The starting design is a 119-residue nanobody that sits against precorrin-8X methylmutase from Eubacteriales, on a surface made of helices, loops and a short strand.

Target sequence: MRQHTLPADIERTSMQIISEELSQQKIELAPENAAVVRRVIHTTADFEYAHTLRFTQNAVQYGVDSLKRGNTIVTDTNMALAGISKPSLAALDATAQCFMADPQVAATAKRQGTTRAVASMQYAAQVCPNAIFAVGNAPTALLALCDLLEQNVLRPALVIAVPVGFVNVVESKEKVFSACLARNIPCIAAMGRKGGSTVAAAICNALLYTATGRLDPAARGWQG

Starting nanobody: DVQLVESGGGLVQAGGSLRLSCAASGFTVSKYAMYWGRQAPGKGREWVSGIQTGSNMTAYASSVKGRFTISRDNAKNTLYLQMNNLKPEDTALYYCAKTHSKYSNDLYWGQGTQVTVSS

Backbone model:
């Protein structure tokens, strides 16, 4: 059994199945966002994301253009970082980082009496204020981003706000989406309680695959 | 109440032209991404064209590119599809659509207008 193209063949088949199931459920996606929505569904097997993902105007295009210029993706977790395609980053001279384990972040969190999630966003604002921020776990990271935006010390190329959970998750997503809208900052959010580090990584990979031209031509239409 | 009302369909010979209109009420057309789709007999609905919010960015399915032109008139709150060089395979019920809400991804469709292209 040969498997030299197996991962690409499996993904292509999965995307075709998803497109067929969307059609059977009479779910029709805005074409400009479809690649992101399909990849999130592919990762989660959860079609509810077709309804709960929210996009500011041209958010996908702004994220793609930023990655083509070699921007940085900052994640709030190492889990999201690990899920981001390294070959795609390398092809674009783009990078991805998570500052949660940084000793300077730990020291700052201790000194200020705050969490590592908050301190890591503050540190990211110093070192890569124009990065793409992908938050898959911590609502406090989103709230910290809101504060930094209000202080005008951060201007992200895109905010991906997809934490999962029950406490402060819904509110933090709504707050950061509103803050981004008010400041003309692109934002993609998964409204409600669903999300996660795997969703954050899936959105990043959809942008990277679009930027590198790896998307299946079938994703341009409404059917595979 | 949101409404999308398509009109301008009809019977036309191959090579002919039609202009479809989508009169919108209950929302401002310029503030939404707007779309045209079509459904031929016995087939699923397919995307035809789209136009983005607040920009002149347009996109077309490969089957209609160069023949169809999407546009909108903000003063009349109306979306248009100019269809030139029509072919029998363009025969379909044509629908306009918007995203269900301003930032959502799923589409809300009108009732449709019939276009029939005879050879």

Numbering is sequential along each chain and follows no antibody scheme. The structures and all effects on binding are a prediction model's estimates, presumably reasonable but never measured.

The binder's CDR3 makes much of the contact. Its Y103 pairs backbones with target F55 and lies against target R54, F55, F177 and L181. Binder N105 and L107 form backbone hydrogen bonds with target A30 and E28, respectively. From the framework, R45 and W109 also hold target E28, while W47 rests on target P31 and W222. In the other binder loops, Y35 and Q52 hydrogen-bond to target E32, and T53 to target Q57. Each mutant is made from, and compared with, the best design so far, called the parent.

The substitution D106→V replaces a CDR3 aspartate that hydrogen-bonds to target H51. In the computational screen, it is predicted to strengthen binding. The valine gives up that bond and leans on target I27, while binder N105 gains a hydrogen bond to the backbone of target A50. A compact nonpolar group probably suits this spot better than a carboxylate, which is costly to strip of water. This mutant becomes the parent.

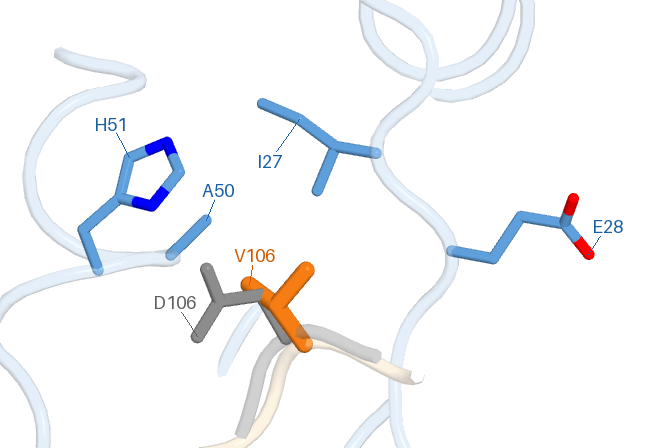
Binder D106→V beside target I27, E28, A50 and H51, with the old side chain gray, the new one orange and target residues blue. In every panel, a dashed line is a polar contact in that particular model; the text goes by what most predictions agree on, which may be fewer bonds.

Y103→L exchanges the CDR3 ring lying against target R54, F55, F177 and L181 for a branched aliphatic group. With leucine in place, the binder is predicted to fall far short of the parent. No reliable bound arrangement emerges. Hydrophobicity alone seems insufficient here, perhaps because leucine lacks the reach and flat face of tyrosine.

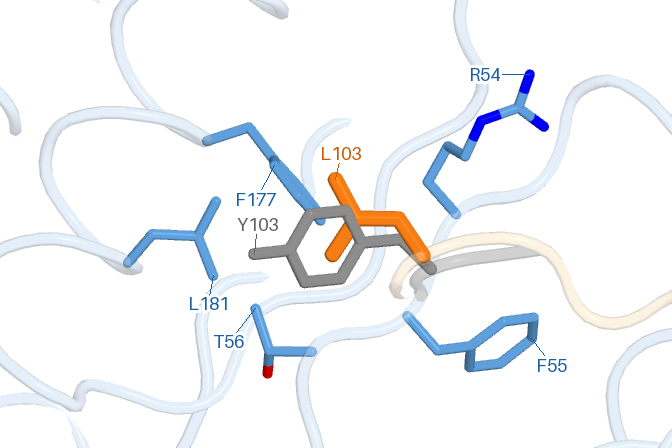
Binder Y103→L with target R54, F55, F177 and L181.

G54→Y adds a ring in CDR2, where the glycine only grazes target Q57. The modelled binder is likely neither tighter nor looser than the parent, which is retained. The tyrosine finds no consistent partner on the target, which may explain why its bulk matters so little.

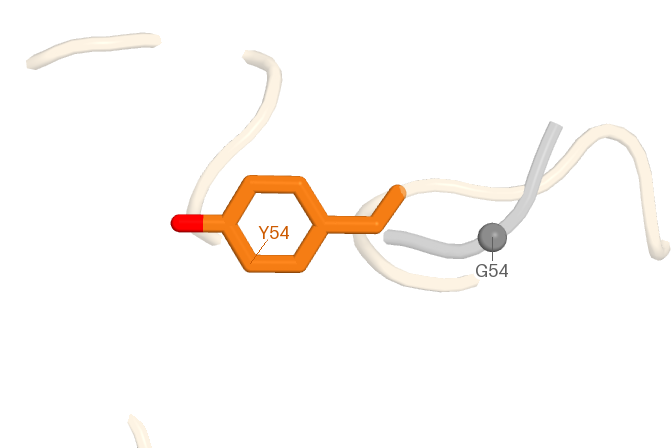
Binder G54→Y, with the parent laid onto the mutant's pose and no target residue near enough to draw.

N105→M alters a CDR3 asparagine that lies against target V37 and F55 and hydrogen-bonds to target N33 and the backbones of A30, A50 and L53. The screen predicts much weaker binding, and the mutant cannot be placed on the target with confidence. Methionine offers nonpolar surface but presumably cannot replace the amide's hydrogen bonds.

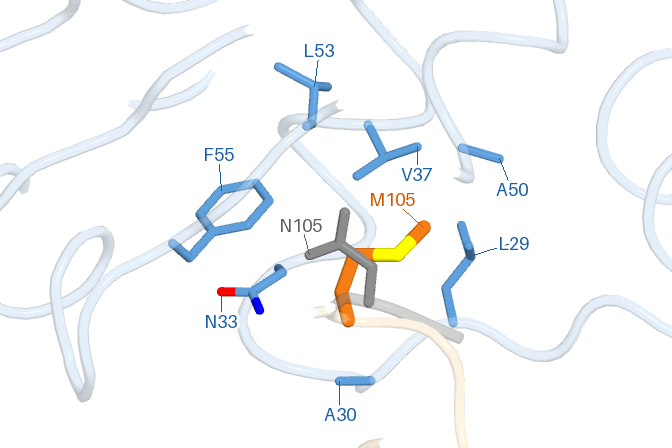
Binder N105→M among target A30, N33, V37, A50, L53 and F55.

T53→A removes the hydroxyl from a CDR2 residue that hydrogen-bonds to target Q57. With alanine in place, the binder roughly matches the parent in predicted binding. The alanine rests against Q57, and binder Q52 switches its hydrogen bond from target E32 to target N58. Gains and losses appear to cancel, and the parent keeps its threonine.

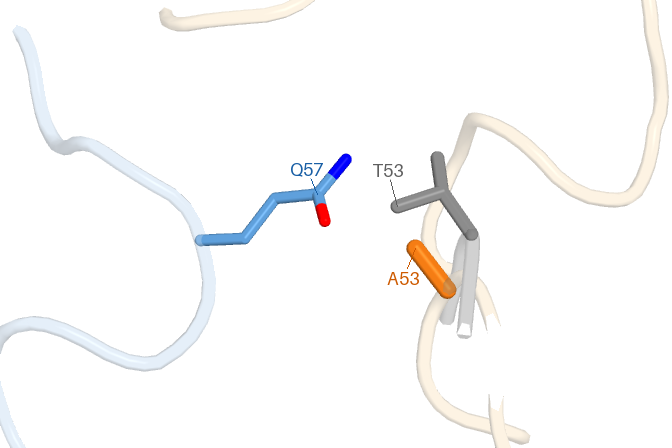
Binder T53→A next to target Q57.

N105→Y puts an aromatic ring where the binder's asparagine bonds to target N33 and the nearby backbone. This likely makes a far looser binder than the parent, according to the model, which finds no convincing complex. Tyrosine can form hydrogen bonds, but its hydroxyl probably sits too far out to serve the amide's partners.

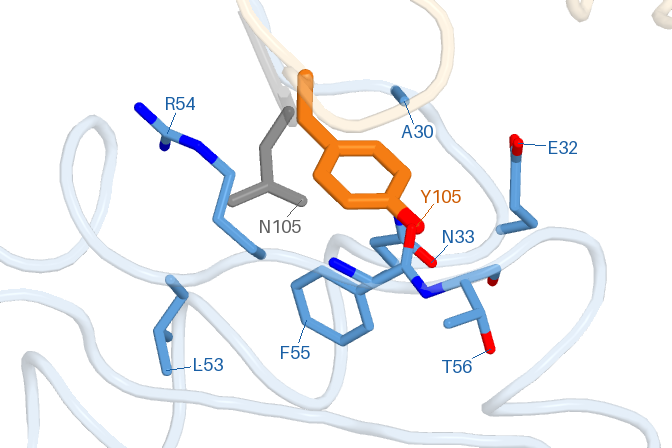
Binder N105→Y laid onto the parent's pose, with target A30, N33, L53 and F55.

One mutant combines T53→L and G54→L in CDR2 with K102→L and L107→Y in CDR3. In the parent, T53 bonds to target Q57, G54 brushes that same residue, and K102 skims target F55. Binder L107 pairs backbones with target E28 and lies along E28, L29 and A30. Together the substitutions are predicted to weaken binding greatly, leaving the pose uncertain. Replacing the well-seated L107 is a plausible cause, but the effect cannot be assigned to any one change.

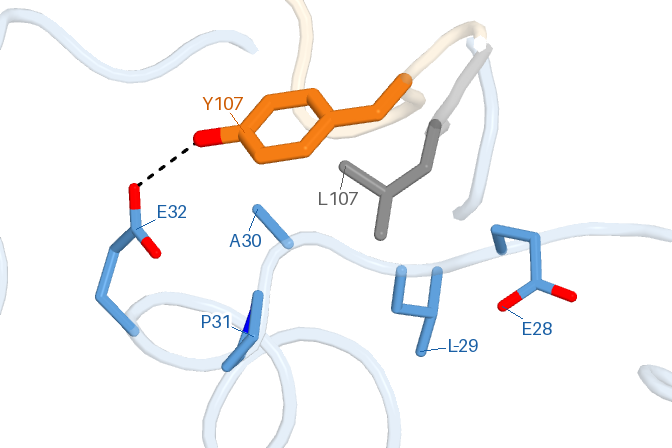
Binder L107→Y beside the target stretch from E28 to E32.

V106→R places a long, charged side chain where the binder's valine meets target I27. With arginine there, the binder is expected to underperform the parent by a wide margin. The model yields no trustworthy contacts to inspect. Since both aspartate and arginine rank below valine, the site seems to prefer a small uncharged group to a charge of either sign.

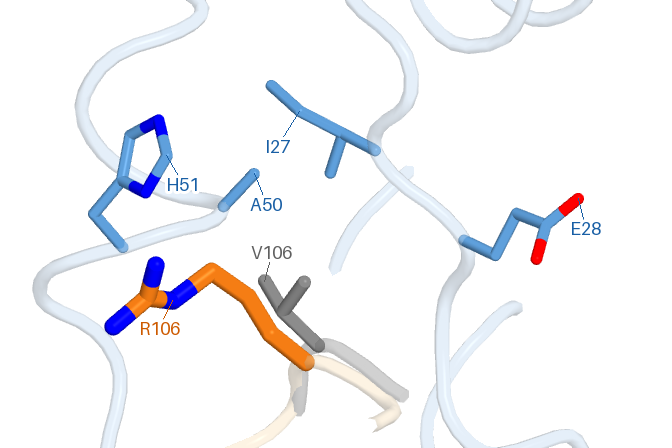
Binder V106→R with target I27, E28, A50 and H51.

Another mutant joins M57→E in CDR2 to K102→R, Y103→G and L107→I in CDR3. Binder M57 rests on target N58, K102 lightly meets target F55, Y103 covers the patch around that phenylalanine, and L107 follows target E28 to A30. The combination likely gives a much looser binder in the model, with no well-defined pose. Loss of the tyrosine ring would fit the result for Y103→L, although the other substitutions may contribute.

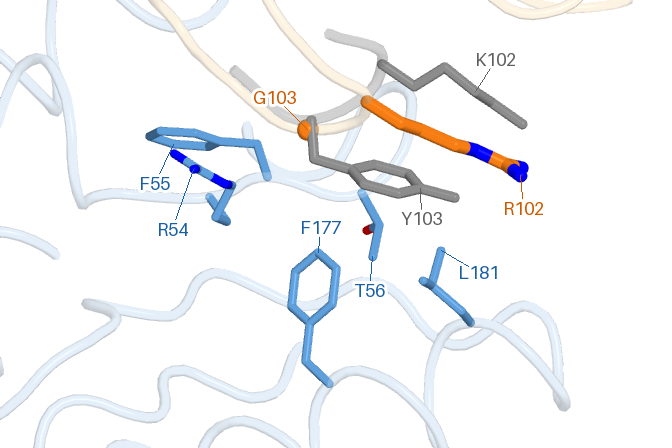
Binder Y103→G and K102→R with target R54, F55, F177 and L181.

K31→S shortens a CDR1 lysine that has no lasting contact with the target. In the screen, the substitution is predicted to strengthen binding. The serine has no lasting contact either, so the interface contacts do not explain the gain. This mutant becomes the parent, carrying both S31 and V106.

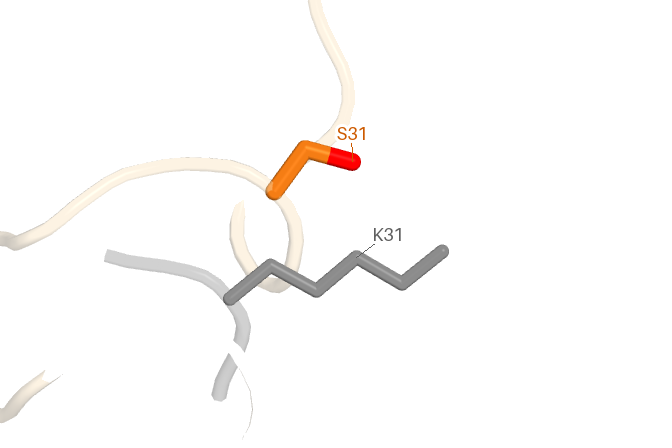
Binder K31→S, with no target residue close enough to be shown.

T53→A and G54→D in CDR2 are next combined with S101→E and S104→T in CDR3. In this parent, T53 only grazes target Q57 and G54 has no regular partner, while S101 brushes target R54 and S104 rests against it. With all four in place, the binder is predicted to outperform the parent. Binder A53 now makes a backbone hydrogen bond to target Q57, which D54 just reaches. Binder E101 and T104 meet target R54 much as the serines did. The new bond may help, as may a negative charge near the arginine, but no substitution can be credited alone, and T53→A by itself was neutral in an earlier parent. All four pass into the new parent.

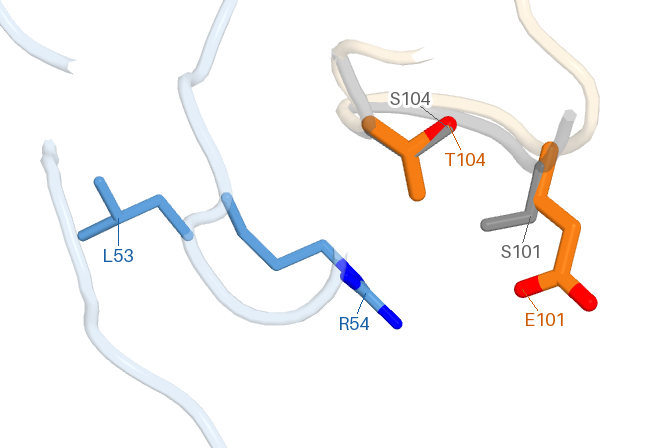
Binder S104→T and S101→E beside target L53 and R54.

N105→G deletes the binder side chain that fits against target V37 and F55, amid hydrogen bonds to target N33, A50 and L53. The computed result is likely a far looser binder. Here a pose is still obtained. The glycine keeps the backbone bond to target A30 but loses the asparagine's other contacts, while binder Q52 gains a bond to target E32. This suggests that the side chain supplies much of the position's value, although added loop flexibility may also cost something.

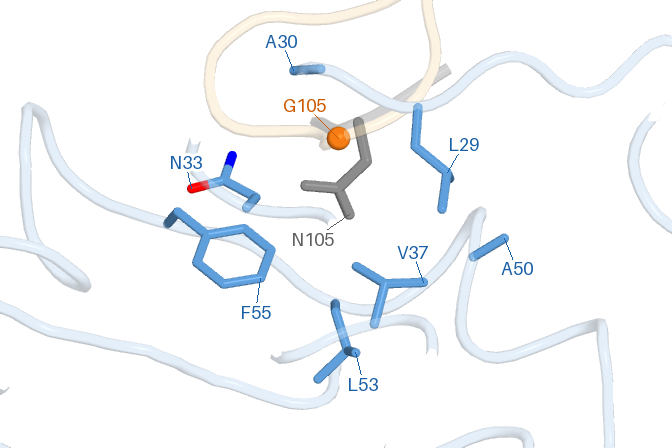
Binder N105→G among target A30, N33, V37, A50, L53 and F55.

N105→W sets the largest side chain into the same site, where the asparagine touches target N33, V37 and F55. The screen predicts a large loss of binding and gives no dependable placement. The indole is probably too bulky for the site and cannot reproduce the amide's bonding pattern.

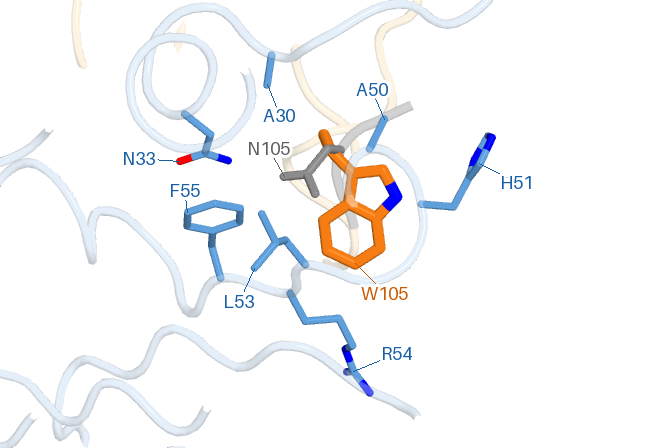
Binder N105→W with target A30, N33, A50, L53 and F55.

N105→W is also tested alongside I51→F, Q52→T and M57→L in CDR2. In the parent, I51 skims target W222, Q52 lies against target Q57, N58 and W222 and bonds to N58, and M57 covers target W222 to G224. Binder N105 holds its network around target N33. With these substitutions in place, the binder is predicted to trail the parent badly, and its position on the target is unresolved. The tryptophan alone produces a large loss, so little can be inferred about the CDR2 changes.

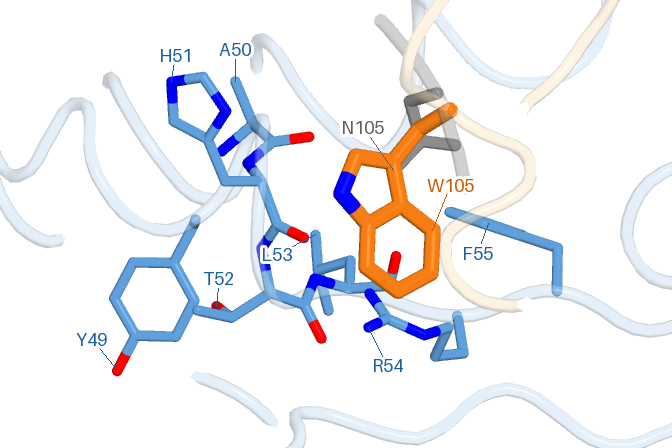
Binder N105→W in the combined mutant, laid onto the parent's pose, with target Y49 through F55.

The best design of the series carries K31→S, T53→A, G54→D, S101→E, S104→T and D106→V. It ranks far above the start in predicted binding, and its interface is modelled with moderate confidence.

Final nanobody: DVQLVESGGGLVQAGGSLRLSCAASGFTVSSYAMYWGRQAPGKGREWVSGIQADSNMTAYASSVKGRFTISRDNAKNTLYLQMNNLKPEDTALYYCAKTHEKYTNVLYWGQGTQVTVSS

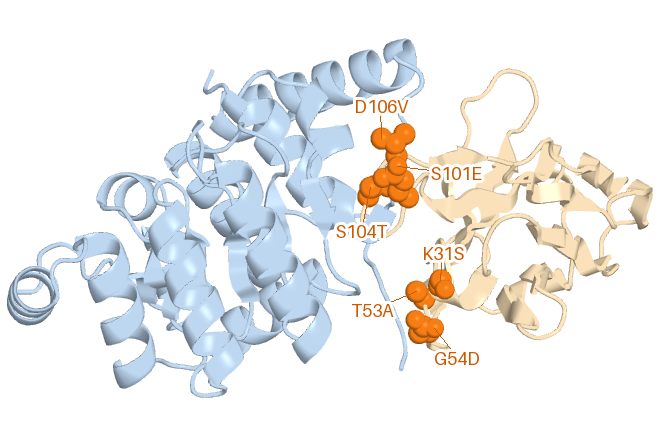
The whole final complex, with the target pale blue, the binder pale orange and side chains that differ from the start as orange spheres.

Against this target, the predictions favor a CDR3 that combines backbone pairing with closely fitted side chains. Binder position 103 is best served by tyrosine, spread over target R54, F55, F177 and L181. Position 105 calls for asparagine, whose small amide sits among target N33 and the backbones of A50 and L53. Position 106 prefers a compact nonpolar residue against target I27. Leucine is the prudent choice at 107, along target E28 to A30, though it is varied only in combinations.

Around this core, binder Y35, R45, W47 and W109 engage the target between E28 and E32, and CDR2 meets target Q57, N58 and W222 to G224. The first four are never varied, so their importance is inferred from contacts alone. The predictions also favor serine at binder position 31, for no visible reason, and A53, D54, E101 and T104 as a set. They disfavor losing the ring at 103, placing a charge at 106, and either removing or enlarging the side chain at 105.